# Fitting a helical minibinder to a methyltransferase

Our starting design is a 65-residue minibinder that rests its second and third helices against a class I SAM-dependent methyltransferase from Alphaproteobacteria.

The target: MSPAKPASLFDGSDEMFRREASRSRVYGEYGMGASSRWVLSNTDALVLAVDTSEEWVLSVRSAFADEPRLRAQWVDVGPVGEWGRPVSMAKRDAFPSYLSSIWDHAEQPDLVLVDGRFRVASFLTSLLRAKPGTRIIFDDYMNRPHYHVADEVLPSIEHCGRQALFVVPEWIDRPVIDRLRDRFIFVID

The starting design: MSVIKEFKELMKDPEAREYVIPMLYSTKYSDIKSKKAKEKELKLYYKWLKEYLKDKKKKKKKKKK

Predicted starting complex, target first:
């Protein structure tokens, strides 16, 4: 087996992500993995992270043992399959905890990565919780049309590979966004 | 029990339509490659949607009393 060159952090390109993460002081992350490791190794940011996969949470925690900048939470949504997808909705009452996890800190994210489960709901939760000017990177956005409802709510401002960048505006229609999030809370993708 | 039968039952309820349509769109364009896996995902969703909407209607009845 030949050694492979280090892959990009994401399918497509990671240039936009690296730029935004290098400017971040508080990085929020839905979906842990290579991005978590990169931010911890390459920036001084506080990392507020959540994942449905206990294995992924423990993997990053053990790689960065005693790292005070890492605050990772596993949200138990029941047994998970590939990519942390719950195999049943028996623990659906925990889904809101996943959505709120990165926001339940005194420090508030200035950059959010949407790269886990419940991506549309995670994005909409971030719009509702973030301060204006907060940046949101939505991974696998460009290649998955079912996520594009996000552009109907808030137009993306930059695209890179499979990712789109959004900036939280001064004003949002909170009741509309809250109702839309409710429609997506059980959409696991 | 057929995923189509469950879909038809849910579509009789105007409130349920608001939840079913985004889920169908999500499943259609997801990276789930197997038809059987897509049907399993939809069946799981339809089951919990029925429970979710039943609980919402219970709350509305309590509020009106």
């Amino acid at each position: 087996m030949s050694p492979a060159k280090p892959a990009s952090l994401f399918d497509g390109s990671d240039e936009m992500f690296r730029r935004e993460a290098s400017r971040s002081r508080v990085y929020g992350e839905y979906g842990m993995g290579a991005s978590s490791r990169w931010v911890l190794s390459n920036t001084d940011a506080l990392v507020l992270a959540v994942d449905t996969s206990e294995e992924w949470v423990l993997s990053v925690r053990s790689a960065f043992a005693d790292e005070p900048r890492l605050r990772a939470q596993w949200v138990d949504v029941g047994p998970v399959g590939e990519w942390g997808r719950p195999v049943s909705m028996a623990k659906r009452d925990a889904f809101p905890s996943y959505l709120s996890s990165i926001w339940d800190h005194a420090e508030q994210p200035d950059l959010v990565l949407v790269d886990g489960r419940f991506r549309v709901a995670s994005f909409l939760t971030s719009l509702l919780r973030a301060k204006p000017g907060t940046r949101i990177i939505f991974d696998d956005y460009m290649n998955r049309p079912h996520y594009h409802v996000a552009d109907e709510v808030l137009p993306s401002i930059e695209h890179c590979g499979r990712q789109a960048l959004f900036v939280v505006p001064e004003w949002i229609d909170r009741p509309v966004i809250d109702r839309l999030r409710d429609r997506f809370i059980f959409v696991i993708d | 029990m057929s995923v189509i039968k469950e879909f038809k039952e849910l579509m009789k309820d105007p409130e349920a339509r608001e939840y079913v349509i985004p889920m169908l769109y999500s499943t259609k364009y997801s990276d789930i490659k197997s038809k059987k896996a897509k049907e399993k995902e939809l069946k799981l969703y339809y089951k919990w949607l029925k429970e979710y909407l039943k609980d919402k209607k219970k709350k509305k009845k309590k509020k009106k009393k």

Every structure and outcome here comes from computational prediction, and none has been confirmed by experiment.

On the binder's helix 2, Glu18, Tyr19 and Pro22 lie along the target's Asp182 to Phe184, while Tyr25 and Tyr29 cover its Pro145 and His146. Helix 3 sets Leu44, Tyr45, Trp48 and Tyr52 against a hydrophobic patch around the target's Met89 and Phe186. Around these contacts, acidic binder residues pair with the target's Arg85, Arg92 and Arg144.

Each trial makes substitutions in the best binder so far, which we call the baseline.

## Helices 2 and 3 and the charges around them

Trial 1 changes glutamate 41 to serine and tyrosine 45 to methionine. Glu41 forms a salt bridge with the target's Arg85, and Tyr45 leans on its Phe186. The variant ranks far worse, and the prediction cannot place it reliably. Losing a charge pair and an aromatic contact together may be too much, though we cannot separate the two.

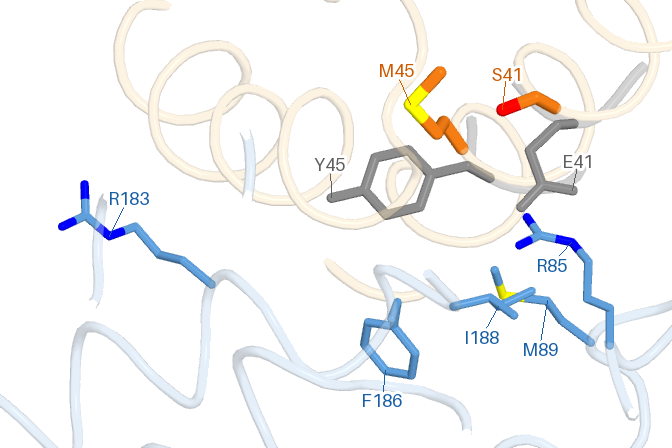
Tyrosine 45 to methionine and glutamate 41 to serine, overlaid on the earlier pose near target Arg85 and Phe186, with old side chains gray, new ones orange and target residues blue. Dashes in these pictures mark polar contacts in a single prediction; the text goes by what most predictions agree on, which may be fewer bonds.

In trial 2 we have tyrosine 19 to lysine, glutamate 41 to tryptophan and tryptophan 48 to phenylalanine. Tyr19 hydrogen-bonds to the target's Asp182 and touches its Arg183, Glu41 pairs with its Arg85, and Trp48 covers its Met89 and Arg92. This ranks far worse. No dependable pose emerges, so the contacts cannot tell us which substitution is responsible.

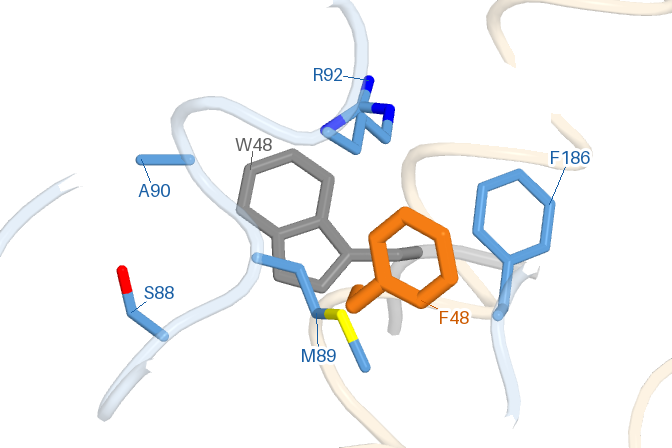
Tryptophan 48 to phenylalanine, near target Met89, Arg92 and Phe186.

Trial 3 takes tyrosine 19 to aspartate and valine 20 to isoleucine. Of the two, only Tyr19 has steady partners, the target's Asp182 and Arg183. Again the design ranks far worse, with its placement uncertain. A plausible reason is that aspartate gives up the ring's packing and brings a negative charge toward Asp182.

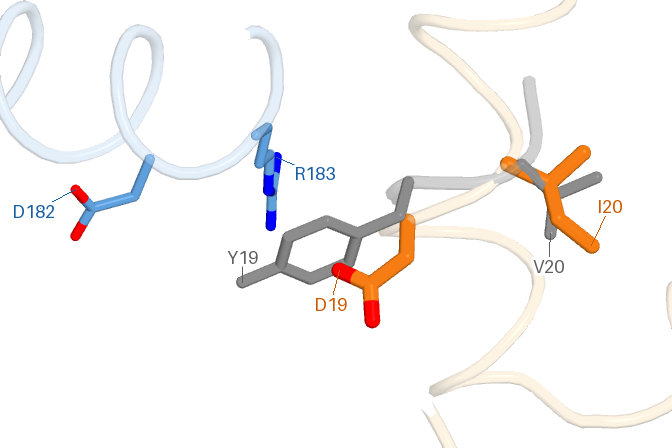
Tyrosine 19 to aspartate and valine 20 to isoleucine, near target Asp182 and Arg183.

Trial 4 combines glutamate 18 to arginine with glutamate 51 to glutamine. Glu18 lies against the target's Arg183, and Glu51 bridges to its Arg92. The pair ranks far worse, leaving the starting design as our baseline. There is no trustworthy pose to inspect, but both substitutions remove an acid beside a target arginine, and one may add repulsion.

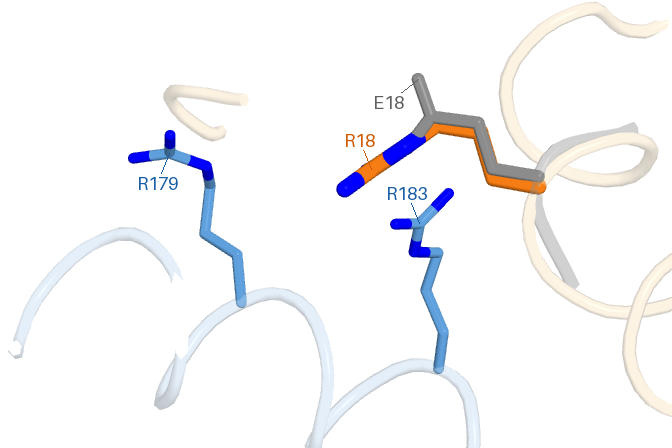
Glutamate 18 to arginine, overlaid on the earlier pose near target Arg179 and Arg183.

## Around the target's Met89 and Arg183

Trial 5 changes leucine 44 to phenylalanine and aspartate 55 to glutamate. Leu44 touches the target's Met89, while Asp55 only grazes its Arg92. This design ranks better and becomes the baseline.

Phe44 now spreads across the target's Val87, Ser88, Met89 and Ile188, and Glu55 takes over the Arg92 salt bridge from Glu51. The binder's Tyr45 also gains a hydrogen bond to the Ile188 backbone, although Met23 and Tyr25 lose some packing. A broader hydrophobic surface and a longer acidic side chain could both contribute.

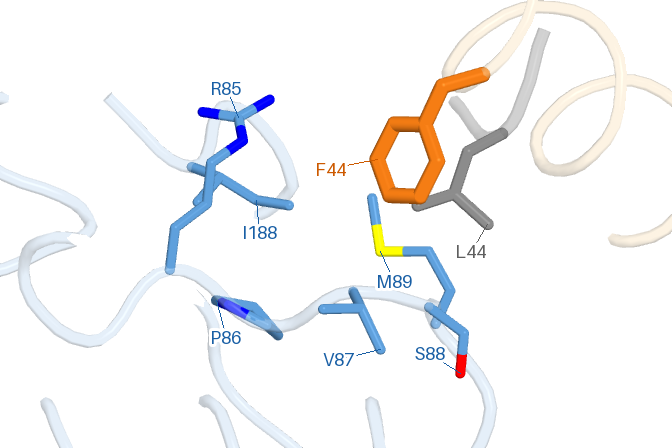
Leucine 44 to phenylalanine, near target Val87, Ser88, Met89 and Ile188.

Trial 6 brings glutamate 41 to aspartate, phenylalanine 44 to histidine and tryptophan 48 to aspartate. Glu41 pairs with the target's Arg85, and both rings sit on the patch around its Met89. The result ranks about the same, so the baseline stays. Asp41 keeps the salt bridge, while His44 and Asp48 hydrogen-bond to the target backbone at Val87 and Met89, respectively. Those polar contacts may offset the lost packing.

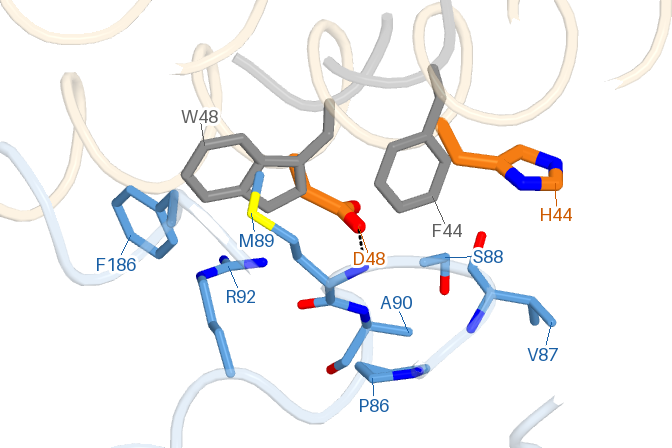
Phenylalanine 44 to histidine and tryptophan 48 to aspartate, near target Val87, Ser88 and Met89.

On helix 2, trial 7 makes glutamate 18 to valine and tyrosine 25 to lysine. In this baseline, Glu18 bridges to the target's Arg179 and touches its Arg183, and Tyr25 rests on its His146. The variant ranks worse. Val18 still meets Arg183 but cannot form a salt bridge, Lys25 hardly reaches His146, and the binder's Tyr29 loses its packing too. Either the missing charge or the loosened aromatic patch could explain the drop.

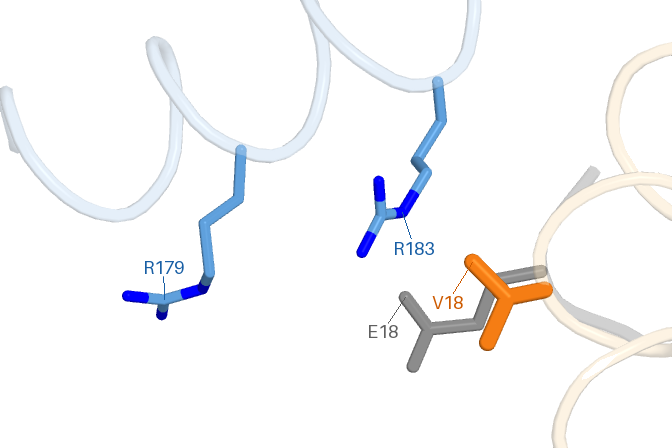
Glutamate 18 to valine, near target Arg179 and Arg183.

Trial 8 tests tryptophan 48 to phenylalanine alone, where Trp48 contacts the target's Met89, Arg92 and Phe186. It ranks better, and we carry it forward. Phe48 has the same partners, so the contacts offer no explanation; perhaps the smaller ring fits more easily. This also suggests that the other substitutions caused the fall in trial 2, although the baseline differs.

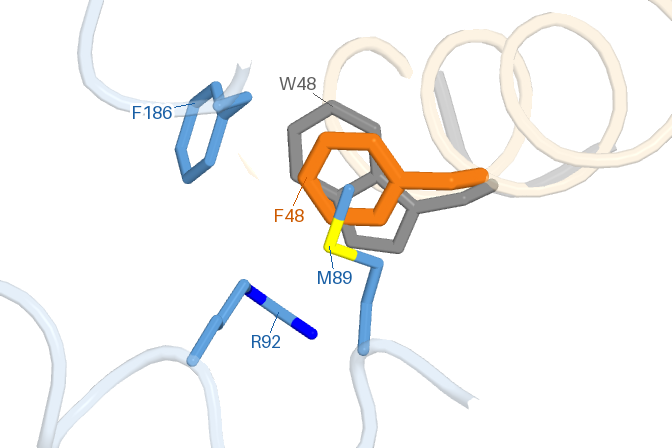
Tryptophan 48 to phenylalanine, beside target Met89, Arg92 and Phe186.

Trial 9 changes phenylalanine 7 to methionine, proline 22 to alanine and alanine 37 to glutamate. Only Pro22 has a steady contact, with the target's Phe184. Together they rank better, and all three join the baseline. Ala22 touches the target's Arg183 as well as Phe184, while Met7 and Glu37 make no lasting contact. Replacing a proline may relieve strain in helix 2, but nothing isolates that effect.

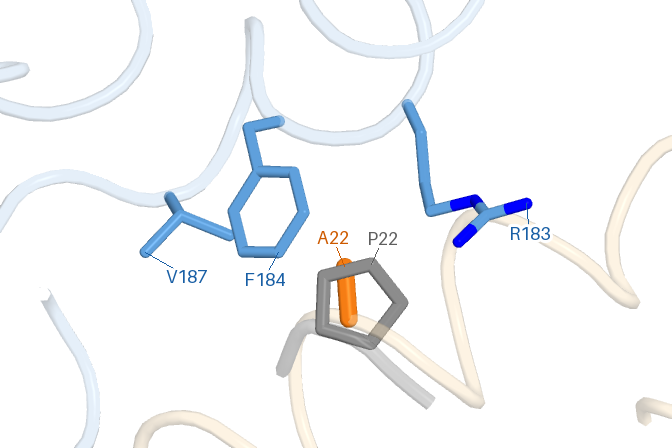
Proline 22 to alanine, near target Arg183, Phe184 and Val187.

## The binder's loop and the rings on either side

Trial 10 is aspartate 31 to asparagine. This loop residue bridges to the target's Arg144 but also sits near the like charge of its Asp189. The design ranks about the same and is set aside. Asn31 still touches Arg144, without the salt bridge, so losing an attraction and a repulsion may roughly cancel.

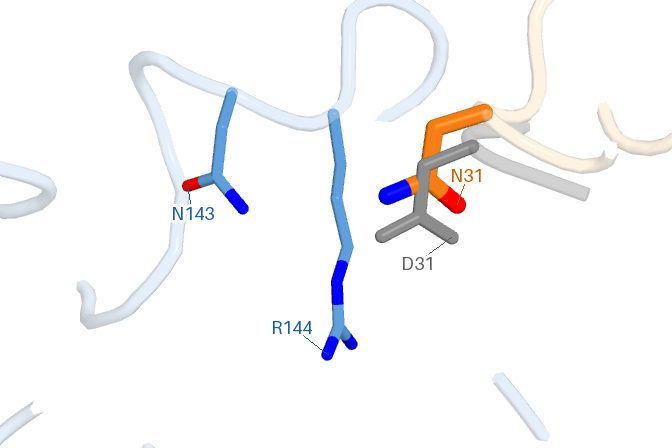
Aspartate 31 to asparagine, near target Asn143 and Arg144.

Trial 11 combines glutamate 18 to aspartate, tyrosine 29 to histidine and phenylalanine 44 to tyrosine. Glu18 now pairs with the target's Arg183, Tyr29 covers its Pro145 and His146, and Phe44 lies by its Val87 and Met89. The ranking hardly moves, and we keep the baseline. Asp18 and His29 preserve the old contacts, while Tyr44 retains much of the packing and hydrogen-bonds to the backbone of target Pro86. Keeping an acid or a ring in each place seems sufficient.

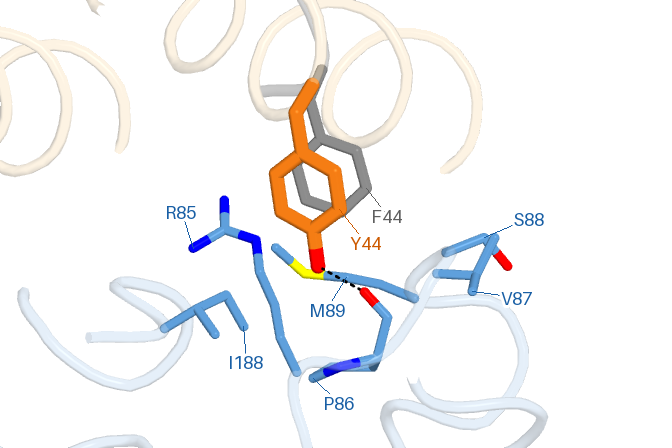
Phenylalanine 44 to tyrosine, near target Arg85, Pro86, Val87 and Met89.

Trial 12 makes one substitution, tyrosine 19 to isoleucine, at a ring that spans the target's Arg183 and Phe186. This one ranks worse. Ile19 keeps Phe186 but loses Arg183, and a new contact between the binder's Met23 and Phe186 does not make up for it. The shorter, branched side chain probably cannot cover the same surface.

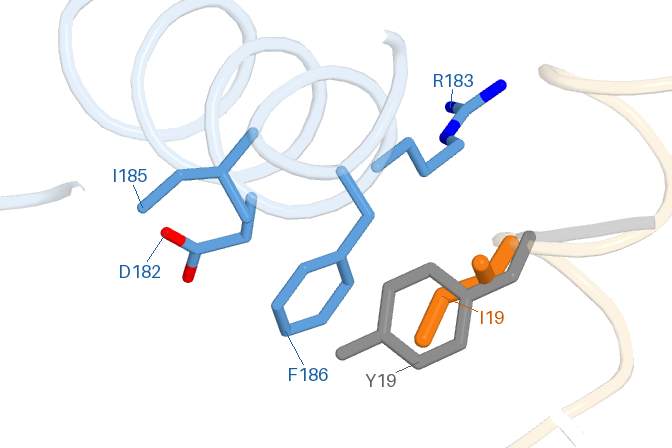
Tyrosine 19 to isoleucine, near target Arg183 and Phe186.

## Charges at the rim and beyond

Trial 13 shortens two acids, glutamate 41 to aspartate and glutamate 55 to aspartate. Their partners are the target's Arg85 and Arg92, respectively. The variant ranks worse. Both salt bridges survive, but Asp41 sits near the target's Asp189, the binder's Asp31 loses its bridge to Arg144, and Ser26 leaves target His146. Shorter side chains may shift the fit, although trial 6 tolerates Asp41 in other company.

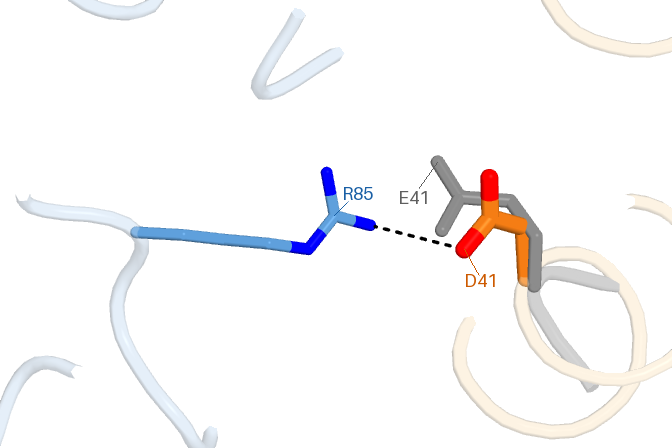
Glutamate 41 to aspartate, beside target Arg85.

In trial 14 we see glutamate 6 to lysine, at a helix 1 position with no steady target contact. It ranks about level with the baseline and is not kept. Lys6 finds no partner either. The binder's Ser26 contact and Glu41 salt bridge both drop out, which hints that neither is essential here.

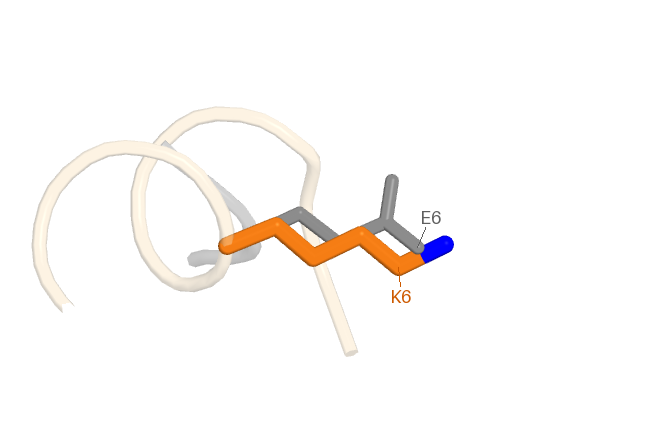
Glutamate 6 to lysine, with no target residue close enough to show.

Trial 15 is lysine 56 to leucine. Lys56 pairs with the target's Asp182 in the starting design but has no regular partner in this baseline. The ranking is essentially unchanged, and the baseline stands. Leu56 makes no steady contact either, which probably explains the indifference.

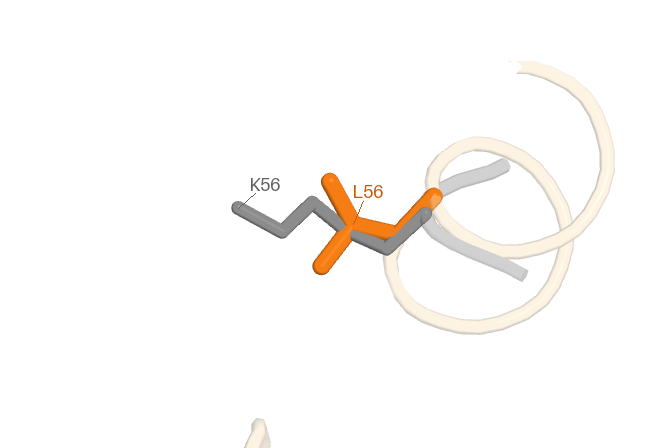
Lysine 56 to leucine, with no target residue near enough to draw.

## Helix 2 and the target's His146

Trial 16 pairs tyrosine 19 to isoleucine with tyrosine 29 to asparagine. Tyr19 spans the target's Arg183 and Phe186; Tyr29 covers its Pro145 and His146, with a hydrogen bond between backbones at His146. The design ranks far worse. Ile19 again loses Arg183, and Asn29 touches His146 but loses Pro145 and the hydrogen bond. The fall exceeds that of Ile19 alone, suggesting that a ring matters at position 29.

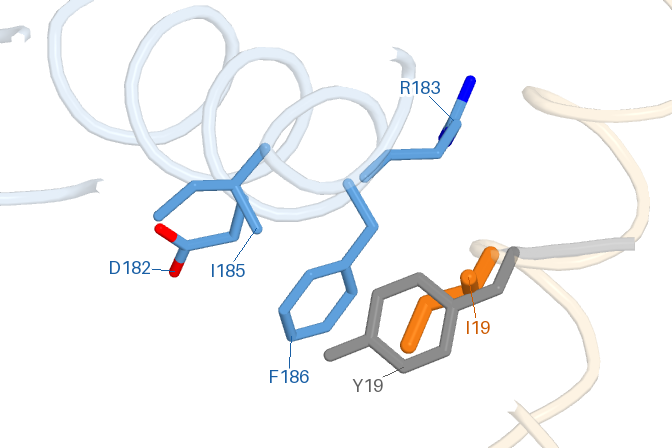
Tyrosine 19 to isoleucine, near target Asp182, Arg183 and Phe186.

Trial 17 changes serine 26 to aspartate and aspartate 31 to glutamate. Ser26 sits against the target's His146, and Asp31 bridges to its Arg144. We get a design that ranks far worse. The binder adopts a different pose, with Asp26 at the target's Arg92 and Phe186, and Glu31 without a steady partner. The new charge may draw helix 2 toward Arg92, though either substitution could contribute.

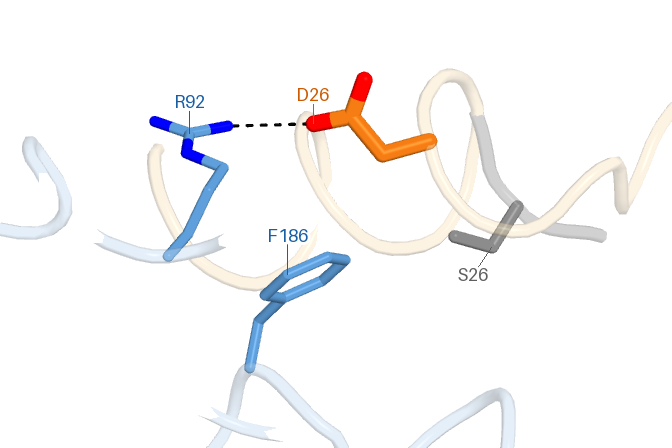
Serine 26 to aspartate, with the old binder overlaid on the new pose near target Arg92 and Phe186.

## The whole interface

The best design overall comes from trial 9, and it ranks far better than the start, with a confidently predicted interface. It carries phenylalanine 7 to methionine, proline 22 to alanine, alanine 37 to glutamate, leucine 44 to phenylalanine, tryptophan 48 to phenylalanine and aspartate 55 to glutamate.

Its sequence: MSVIKEMKELMKDPEAREYVIAMLYSTKYSDIKSKKEKEKELKFYYKFLKEYLKEKKKKKKKKKK

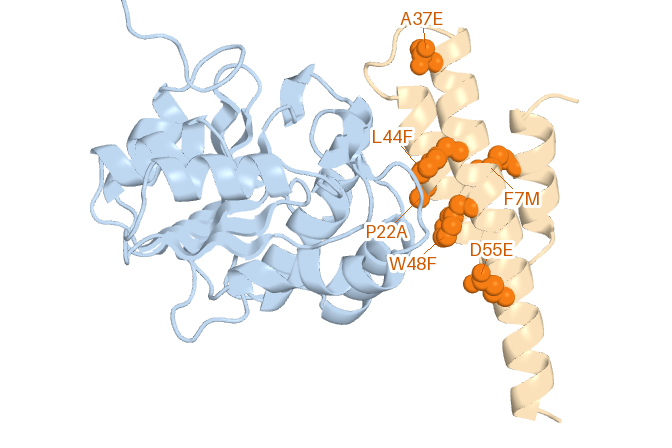
The final complex, with the target pale blue, the binder pale orange and side chains that differ from the start as orange spheres.

So what does this target want? On helix 3, the predictions favor an aromatic face of Phe44, Tyr45, Phe48 and Tyr52 over the target's Met89 and Phe186 region. Phenylalanine outranks tryptophan at 48, and polar replacements at 44 and 48 are tolerated in a variant where they hydrogen-bond to the target backbone.

On helix 2, they favor tyrosine at 19 and rings at 25 and 29 beside the target's His146. Alanine at 22 also appears suitable, though the evidence at 22, 25 and 29 comes from combined substitutions.

Around the rim, they favor acids at binder positions 18, 41 and 55, facing the target's Arg183, Arg85 and Arg92, with glutamate the safer choice at 55. Position 31 accepts aspartate or asparagine. The predictions argue against removing the helix 2 rings, stripping the acids at 18 and 41, or adding an acid at 26 while lengthening the one at 31.